A binder for this site had to satisfy two kinds of chemistry at once. The target surface mixed acidic side chains, which reward positive charge or hydrogen bonding, with greasy leucine and proline patches, which reward nonpolar cover. The target was a bacterial NifU family protein, a family known for its role in assembling iron–sulfur clusters. The binder was an antibody Fv, one heavy-chain and one light-chain variable domain.

Target sequence: MRLFRRRPDPEPLDELSESVKAAVDSIGPYARSHGGAIEFVSVEGRIARVRLKGACKGCPMSDITLRLALEKEMKNRELPIDKVEAV

Starting Fv, heavy chain then light chain: VH: QVQLVQSGAEVKKPGASVKVSCKASGYISPDAFIHWVRQAPGQGLEWIGKIHLKSGRTHFNQKFEDRATLTVDRSTSTVYMELSSLRSEDTAVYYCAKLFLGANNYWGQGTTVTVSS VL: DIQMTQSPSSLSASVGDRVTITCRTSGNIYNYLAWYQQKPGKAPKLLIYNANKLQDAVPSRFSGSGSGTDYTLTISSLQPEDFATYYCQHNYRSSVTFGGGTKVEIK

This is the structural model for those sequences.
């Protein structure tokens, strides 16, 4: 008997995904200073997937700014990720 | 600049357990995993499993899942690998390692475990 | 789990020879592949990471190539210190697999 379904617990992240998540989390303050938020979603192959929230007034430049900041952070950490994509 | 220093050699009888320690000197991110790999005499490298330093979550090679235990003591930056129900086939050198896919790859010096009756 | 087949298991070569070692996987590992050199009594030494990136202080005669499911280590001109056993390894997703190894011996 189930009236609604809880999401299953997420699978444990692999080592690359943990490192990418740490990079995403580290730019949280920067995202908030731009009126936004950024969440880690997954790594698929060599692509990091994130969710972007709080774009100012529907401005696509806020999303681009956050994505570029994350790409810079991952490059500084020497993470083997080719691209960041918003979902 | 990071060293992984393992405990000394062990001699065990069949049916016993062995616990090998691996202490990190220098900085390792808490988001890193420490892996355990063994090598029997004249054989290749065999992955046993890994442990996430921050959470203590583990993943195992299915072959070892029933007999291997990995733990971490964060206060001493030490991980432990325990292998139970030892058999002569478990005679090997056991390595701890950081095997991240980038350039940050470090191996302990190895711990020889000999299982003999 | 992704299976990994390394070939040949051994080879004999002379100083100056070009040596190639291959590693094939049962599924795409997206270049998350490393090559190691191991000498007797020593831990493995990283040569190549991310399929084709040379580790610092590793001689440029070593190179890695390939993608998807097929990967190659090449030693362009074998030196006396290169007689050793070589392993490929992937660390894609939650599991790690090593190839069976290739012993490179003096002819």
């Amino acid at each position: 008997m189930r009236l609604f379904r809880r999401r299953p617990d997420p699978e444990p992240l692999d080592e690359l995904s943990e490192s990418v998540k740490a990079a995403v989390d580290s730019i949280g303050p920067y995202a908030r200073s731009h009126g936004g938020a950024i969440e880690f979603v997954s790594v698929e192959g060599r692509i990091a997937r994130v969710r972007l929230k709080g774009a100012c007034k529907g401005c696509p430049m806020s999303d681009i700014t956050l994505r570029l900041a994350l790409e810079k952070e991952m490059k500084n950490r020497e993470l083997p990720i080719d691209k960041v994509e918003a979902v | 600049q990071v060293q992984l220093v393992q405990s000394g050699a062990e001699v065990k009888k069949p049916g016993a357990s062995v616990k090998v320690s691996c202490k990190a000197s220098g900085y390792i991110s808490p988001d890193a995993f420490i892996h355990w790999v063994r090598q029997a005499p004249g054989q290749g490298l065999e992955w046993i499993g890994k442990i996430h330093l921050k959470s203590g979550r583990t993943h195992f090679n299915q072959k070892f899942e029933d007999r291997a235990t990995l733990t971490v003591d964060r206060s001493t930056s030490t991980v432990y690998m325990e292998l139970s129900s030892l058999r002569s086939e478990d005679t090997a050198v056991y390595y701890c390692a950081k095997l991240f896919l980038g350039a940050n790859n470090y191996w302990g010096q190895g711990t020889t475990v000999t299982v003999s009756s | 789990d992704i299976q990994m087949t390394q070939s040949p298991s051994s080879l004999s070569a002379s100083v100056g020879d070009r040596v190639t070692i291959t590693c094939r996987t049962s599924g795409n590992i997206y270049n998350y592949l490393a090559w190691y050199q191991q000498k007797p009594g020593k831990a493995p030494k990283l040569l190549i990471y991310n399929a084709n990136k040379l580790q610092d202080a590793v001689p440029s005669r070593f190179s890695g190539s390939g993608s998807g499911t097929d990967y190659t280590l090449t030693i362009s001109s074998l030196q006396p210190e290169d007689f050793a056993t070589y392993y490929c390894q992937h660390n894609y997703r939650s599991s790690v697999t090593f190839g069976g190894g290739t012993k490179v011996e003096i002819k």

Residues are numbered sequentially along each chain shown, not by an antibody numbering scheme. On the target, Asp14, Glu15, Glu18 and Glu78 supplied negative charge, Arg46 supplied positive charge, and Leu13, Leu16, Leu79 and Pro80 were nonpolar. In the starting model the heavy chain lay mostly over the acidic helices, while the light chain covered Gly45, Arg46 and Pro80.

All structures and outcomes here were computed, not measured: each mutant was judged from a predicted complex and how well its interface scored. Each was compared with the template, the best design so far, which was replaced only by a mutant that scored above it.

### Trial 1: heavy-chain F100I, light-chain N50Y

Heavy-chain Phe100, in CDR-H3, lay against target Glu15, Ser19, Leu79 and Pro80. Light-chain Asn50, in CDR-L2, rested on target Pro80. The double mutant scored below the template, which was kept. Its binding pose was too uncertain for new contacts to be read. Isoleucine, smaller than phenylalanine and without a ring, may have covered the patch less fully, but the two mutations were not separated.

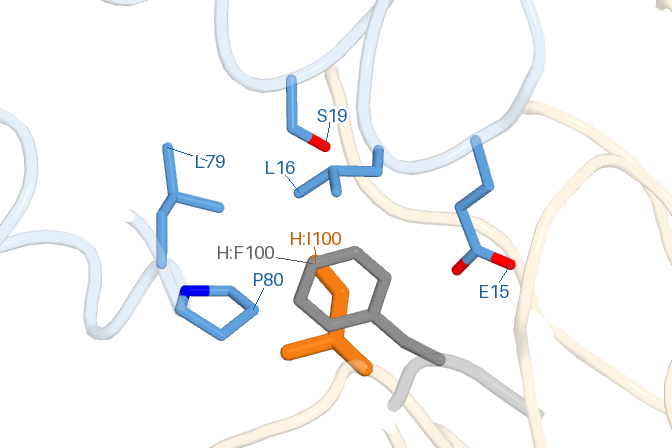
Heavy-chain F100I near target Glu15, Leu16, Ser19, Leu79 and Pro80, with the old side chain in gray, the new one in orange and the target's residues in blue. Here and below, any dashes link polar atoms that lie close in one sampled model; a bond that most other predictions lack is treated as absent in the text.

### Trial 2: heavy-chain F33S, light-chain Y32F

Heavy-chain Phe33, in CDR-H1, packed against target Asp14, Glu15 and Glu18. Light-chain Tyr32, in CDR-L1, covered target Leu16, Arg46 and Pro80, and its side chain hydrogen-bonded to the backbone of Gly45 and Pro80. Predicted affinity was essentially unchanged, and the template stayed. Ser33 kept only a marginal contact with Glu15. Phe32 gave up the hydrogen bonds but still packed on Leu16, Arg46 and Pro80, and now on Gly45, while light-chain Tyr30 lost its packing on Arg46. The retained aromatic ring at light-chain position 32 probably helped to preserve the interface.

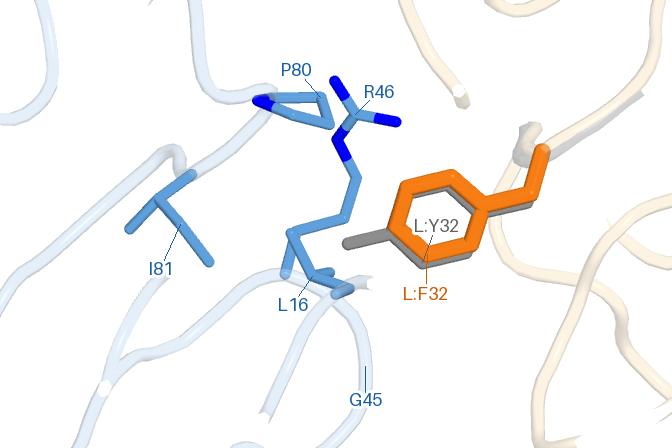
Light-chain Y32F near target Leu16, Gly45, Arg46, Pro80 and Ile81.

### Trial 3: light-chain N50K, light-chain Y92K

Asn50 packed on target Pro80, and Tyr92, in CDR-L3, made a slight contact with target Gly45. The pair of lysines was computed to be strongly unfavorable, and the template was retained. No reliable placement emerged, so the new contacts remained unknown. One inference is charge repulsion: both mutations added positive charge to the side of the interface that already faced target Arg46.

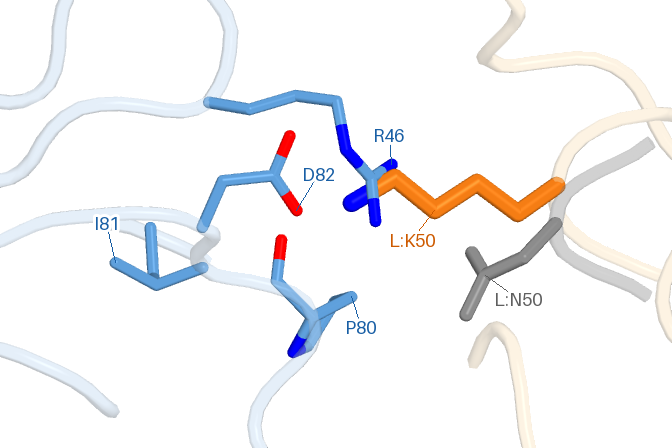
Light-chain N50K, laid onto the earlier design's pose, near target Arg46, Pro80, Ile81 and Asp82.

### Trial 4: light-chain Y30W, light-chain N50Y

Light-chain Tyr30, in CDR-L1, packed on target Gly45 and Arg46, and its backbone hydrogen-bonded to Arg46. Asn50 again packed on Pro80. This mutant scored level with the template, which was not replaced. Trp30 reproduced all of Tyr30's contacts, and Tyr50 still packed on Pro80. Elsewhere, heavy-chain Phe100 lost Leu79 and light-chain Tyr32 lost Arg46. Swapping one large aromatic residue for another at position 30 likely preserved what mattered there.

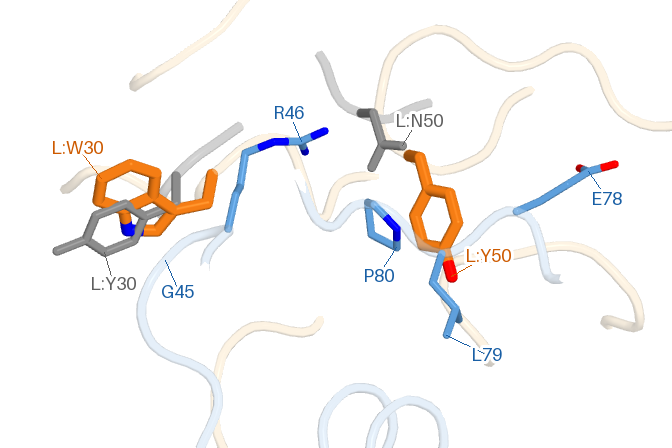
Light-chain Y30W and N50Y near target Gly45, Arg46, Glu78, Leu79 and Pro80.

### Trial 5: light-chain Y32S, light-chain Y92H

Tyr32 combined packing on target Leu16, Arg46 and Pro80 with side-chain hydrogen bonds to the backbone of Gly45 and Pro80; Tyr92 only grazed Gly45. Predicted affinity fell sharply, and the template stood. The mutant could not be placed with confidence. Serine is small and polar, so it probably left the nonpolar surface of Leu16 and Pro80 poorly covered, though Y92H may have contributed.

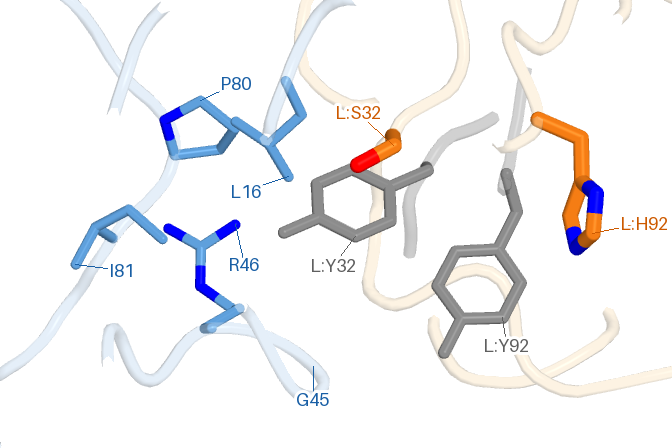
Light-chain Y32S and Y92H near target Leu16, Gly45, Arg46, Pro80 and Ile81.

### Trial 6: heavy-chain F33K, heavy-chain H52I

Phe33 packed on target Asp14, Glu15 and Glu18, and His52, in CDR-H2, packed on Glu18. Together the mutations were expected to reduce affinity, so the template was unchanged. Their contacts could not be resolved. Isoleucine cannot hydrogen-bond through its side chain, which may have suited charged Glu18 poorly. Lysine's opposite charge near three acids was evidently not enough to make the pair favorable.

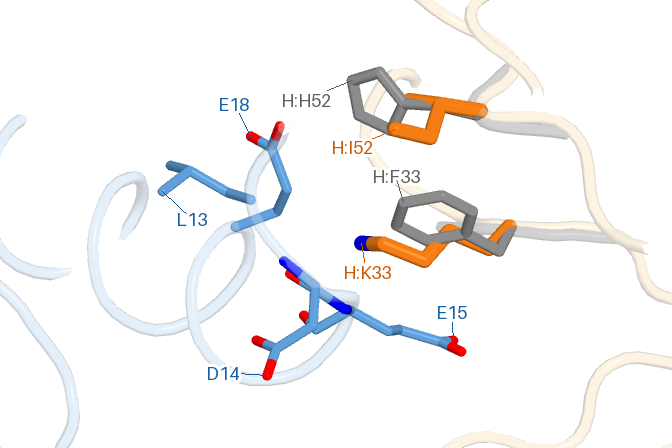
Heavy-chain F33K and H52I, laid onto the earlier design's pose, near target Leu13, Asp14, Glu15 and Glu18.

### Trial 7: heavy-chain D31H, heavy-chain H52N

Heavy-chain Asp31, in CDR-H1, packed on target Ala22, and His52 packed on Glu18. The mutant and the template scored about equally, and the template was kept. His31 still packed on Ala22, while Asn52 hydrogen-bonded to Glu18. Against this, Phe100 lost Ser19 and Leu79, and light-chain Tyr30 lost its packing on Arg46. Asparagine's polarity plausibly suited Glu18, offsetting some of those losses.

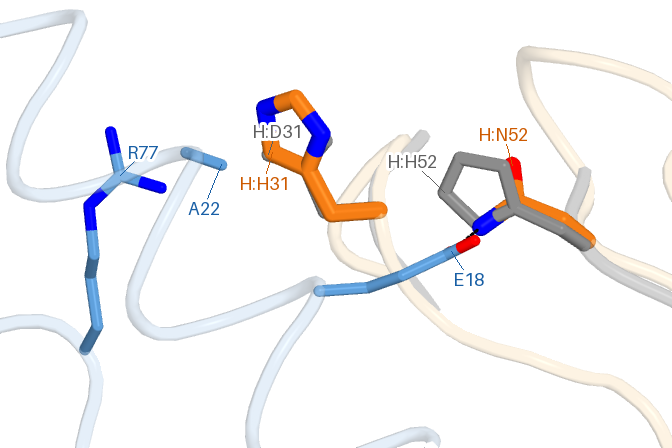
Heavy-chain D31H and H52N, with the old binder laid onto the new pose, near target Glu18, Ala22 and Arg77.

### Trial 8: heavy-chain H35N

Heavy-chain His35, in CDR-H1, hydrogen-bonded to target Glu15. This single mutation left predicted affinity about where it was, and the template remained in place. Asn35 formed no lasting contact with the target, and light-chain Tyr32 lost its packing on Arg46. The contacts do not explain why these losses cost so little.

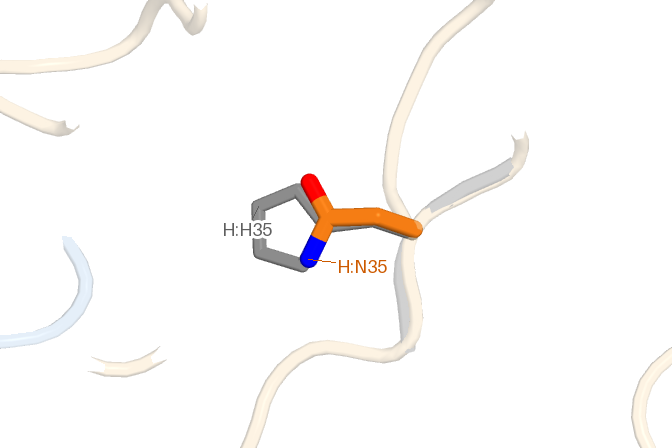
Heavy-chain H35N, with the old binder laid onto the new pose and no target residue close enough to be drawn.

### Trial 9: light-chain Y32E, light-chain S94A

Tyr32 was still the residue covering target Leu16, Arg46 and Pro80 and hydrogen-bonding to the backbone of Gly45 and Pro80. Ser94, in CDR-L3, lightly touched Pro12 and Asp14. The double mutant was computed to be unfavorable and was not carried forward. Its pose was unreliable. A charged glutamate was probably a poor match for nonpolar Leu16 and Pro80, although the share due to S94A is unknown.

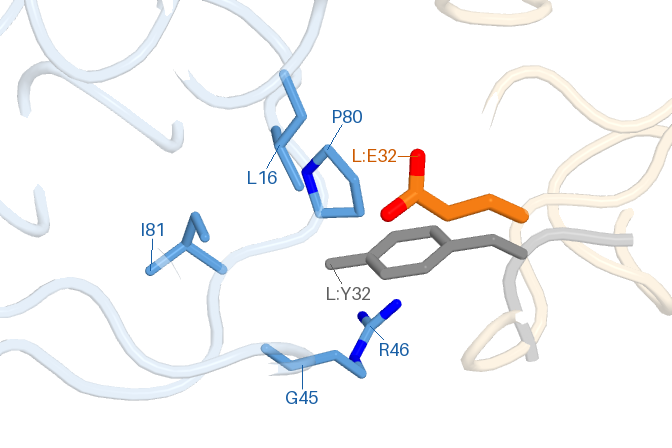
Light-chain Y32E near target Leu16, Gly45, Arg46, Pro80 and Ile81.

### Trial 10: heavy-chain F33L, light-chain Y92F

Phe33 packed on target Asp14, Glu15 and Glu18; Tyr92 made its slight contact with Gly45. No meaningful change in score followed, and the template was held. Leu33 kept Glu15 and Glu18 but exchanged Asp14 for Leu13. Heavy-chain Lys50 and His52 also packed on Leu13, and the Lys50 side chain hydrogen-bonded to its backbone. In return, heavy-chain Arg57 lost Pro12, light-chain Tyr32 lost Arg46, and Phe92 had no stable contact. Leucine, being nonpolar, likely suited Leu13.

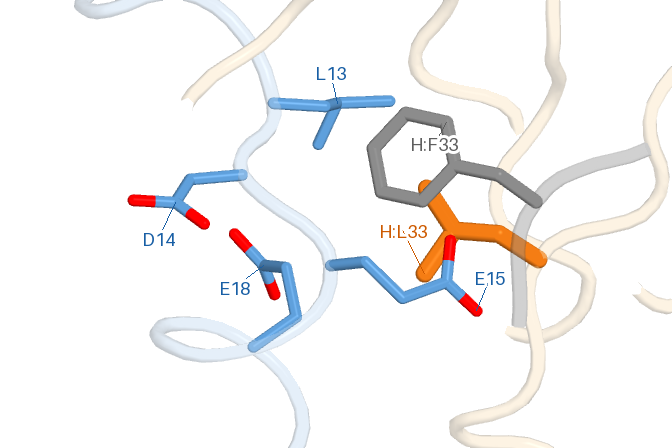
Heavy-chain F33L near target Leu13, Asp14, Glu15 and Glu18.

### Trial 11: heavy-chain F33I, heavy-chain R57S

Phe33 held its place against target Asp14, Glu15 and Glu18. Arg57, in CDR-H2, packed on Pro12 and formed a salt bridge with Glu18. The mutant scored below the template, which was retained. No dependable contacts could be assigned. Serine has no charge with which to replace the salt bridge, a likely contributor, but F33I changed at the same time.

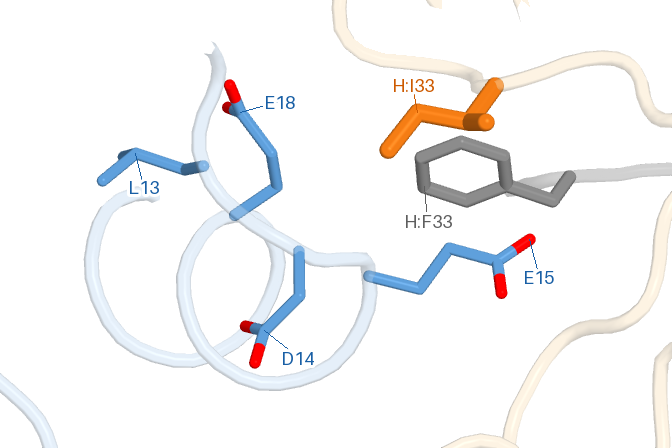
Heavy-chain F33I near target Leu13, Asp14, Glu15 and Glu18.

### Trial 12: heavy-chain F100K, light-chain R93Y

Phe100 packed on target Glu15, Ser19, Leu79 and Pro80, while light-chain Arg93, in CDR-L3, lightly touched Asp14 and Val43. Predicted affinity rose, and this double mutant became the new template. Lys100 gave up the packing and formed a salt bridge with Glu78; Tyr93 had only a slight contact with Leu13. The binding pose shifted. Heavy-chain Leu101 now packed on Glu15, and light-chain Tyr92 packed on Gly45 and hydrogen-bonded to its backbone, while Tyr32 lost Arg46. The new opposite-charge pairing may have helped, but neither mutation was isolated.

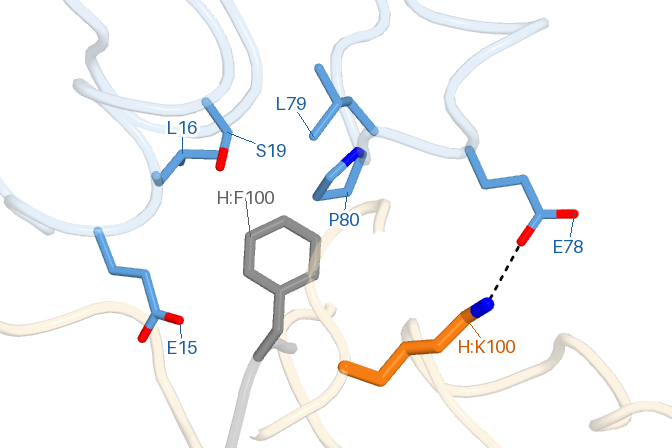
Heavy-chain F100K near target Glu15, Leu16, Ser19, Glu78, Leu79 and Pro80.

### Trial 13: heavy-chain D31Y

In the new template, heavy-chain Asp31 sat close to target Glu18, a pairing of like charges. Replacing it with tyrosine alone was expected to reduce affinity by a large margin, so the template from trial 12 was kept. The mutant had no trustworthy pose. Removing a like-charge clash might have been expected to help, and the contacts do not show why it did not.

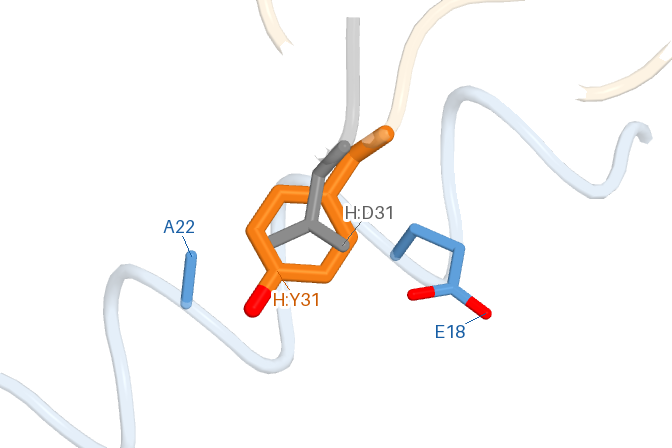
Heavy-chain D31Y near target Glu18 and Ala22.

### Trial 14: light-chain Y32M

Tyr32 now packed on target Leu16 and Pro80 and hydrogen-bonded through its side chain to the backbone of Gly45 and Pro80. The single mutation was computed to be favorable, and the mutant became the template. Met32 kept the packing on Leu16 and Pro80 without the hydrogen bonds, and light-chain Asn50 lost its packing on Pro80. Methionine's nonpolar side chain probably matched this patch well. Since nothing else was changed, the predicted gain belongs to Y32M in this template.

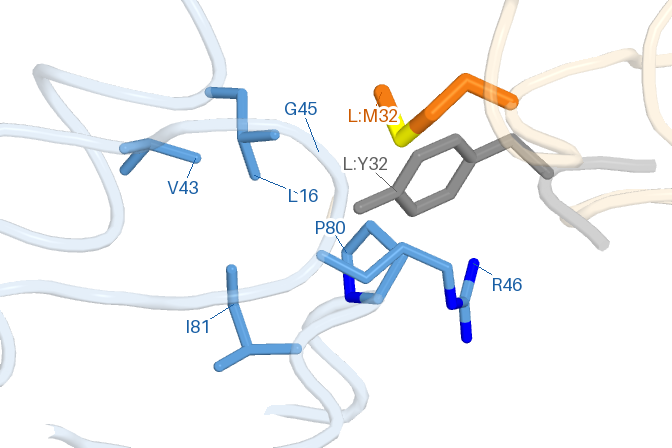
Light-chain Y32M near target Leu16, Val43, Gly45, Arg46, Pro80 and Ile81.

### Trial 15: light-chain Y30S

Tyr30 packed on target Gly45 and Arg46, with a hydrogen bond from its backbone to Arg46. Predicted affinity dropped steeply for this single mutant, and the Y32M template was kept. Ser30 preserved the backbone hydrogen bond but lost the packing. The pose also shifted, and light-chain Tyr92 lost Leu16 and Gly45. Serine was probably too small to replace tyrosine's cover.

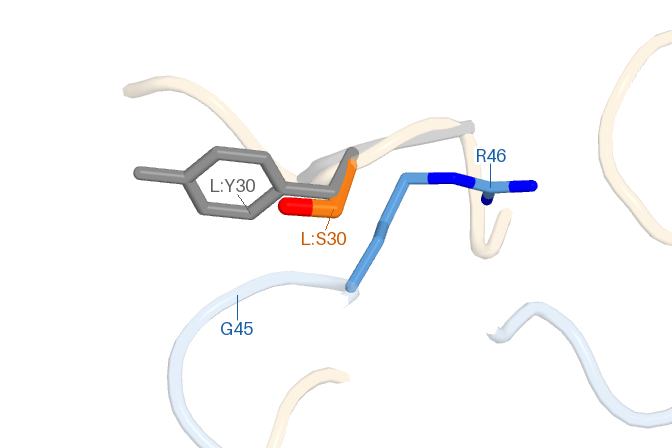
Light-chain Y30S, with the old binder laid onto the new pose, near target Gly45 and Arg46.

### Trial 16: heavy-chain D31Y, light-chain N31E

Heavy-chain Asp31 packed on target Ala22 in the current template, and light-chain Asn31, in CDR-L1, only brushed Arg46. The pair scored above the template and replaced it. Heavy-chain Tyr31 packed on Lys21, Ala22 and Asp25 and hydrogen-bonded to Asp25. Light-chain Glu31 formed a salt bridge with Arg46. Heavy-chain His52 gained a hydrogen bond to Glu18, although heavy-chain Lys54 now lay near like-charged Lys21. Opposite charge at Arg46 is a plausible contributor. D31Y had fared badly in trial 13, but both the template and the accompanying mutation differed here, so the reason for the reversal remains open.

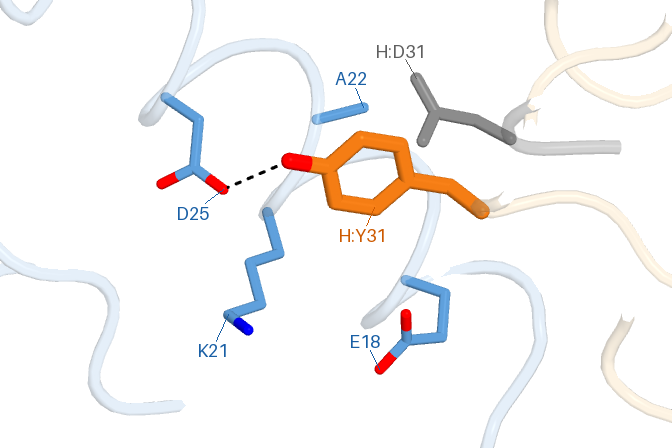
Heavy-chain D31Y near target Glu18, Lys21, Ala22 and Asp25.

### The final design

The trial 16 mutant was the overall best, and its predicted affinity was far above that of the starting Fv. It carried heavy-chain D31Y and F100K and light-chain N31E, Y32M and R93Y. The model of its interface was only moderately confident.

Final Fv, heavy chain then light chain: VH: QVQLVQSGAEVKKPGASVKVSCKASGYISPYAFIHWVRQAPGQGLEWIGKIHLKSGRTHFNQKFEDRATLTVDRSTSTVYMELSSLRSEDTAVYYCAKLKLGANNYWGQGTTVTVSS VL: DIQMTQSPSSLSASVGDRVTITCRTSGNIYEMLAWYQQKPGKAPKLLIYNANKLQDAVPSRFSGSGSGTDYTLTISSLQPEDFATYYCQHNYYSSVTFGGGTKVEIK

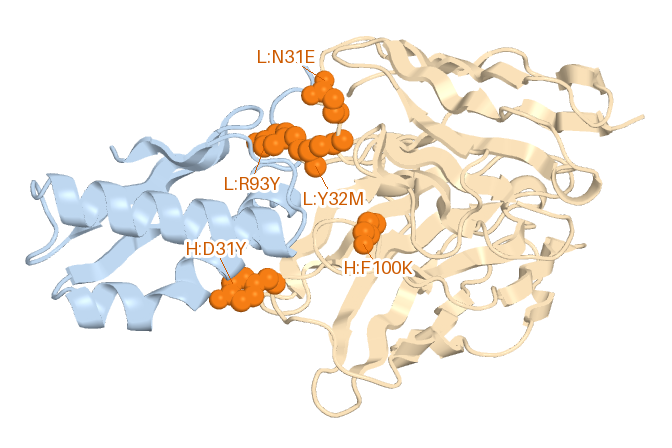
The whole final complex, with the target in pale blue, the binder in pale orange and the side chains that differ from the start as orange spheres.

### What this target wants from a binder

The predictions favored nonpolar cover over target Leu16 and Pro80. Light-chain position 32 supplied it best as methionine; phenylalanine was tolerated alongside F33S, while the pairs containing serine or glutamate fared worse. Light-chain position 30 favored a large aromatic residue over Gly45 and Arg46: tryptophan was tolerated, and serine alone was strongly unfavorable.

Near the acidic helices, the predictions favored polar or positively charged partners. Heavy-chain position 52 suited histidine or asparagine facing Glu18, and Arg57 was best left alone, though its only replacement came paired with F33I. Heavy-chain position 33 gave no simple rule: serine and leucine were tolerated in their pairs, while lysine and isoleucine appeared in weaker ones.

Charge had to be matched locally. Light-chain glutamate at position 31 paired with Arg46, whereas lysines at light-chain positions 50 and 92 were jointly very unfavorable. Lysine at heavy-chain position 100 first paired with Glu78, but in the final model light-chain Tyr49 and Asn50 were the main contacts there, so that salt bridge deserves caution. Heavy-chain tyrosine at position 31 was favored only in the last setting, a reminder that a mutation's predicted value depends on the template around it.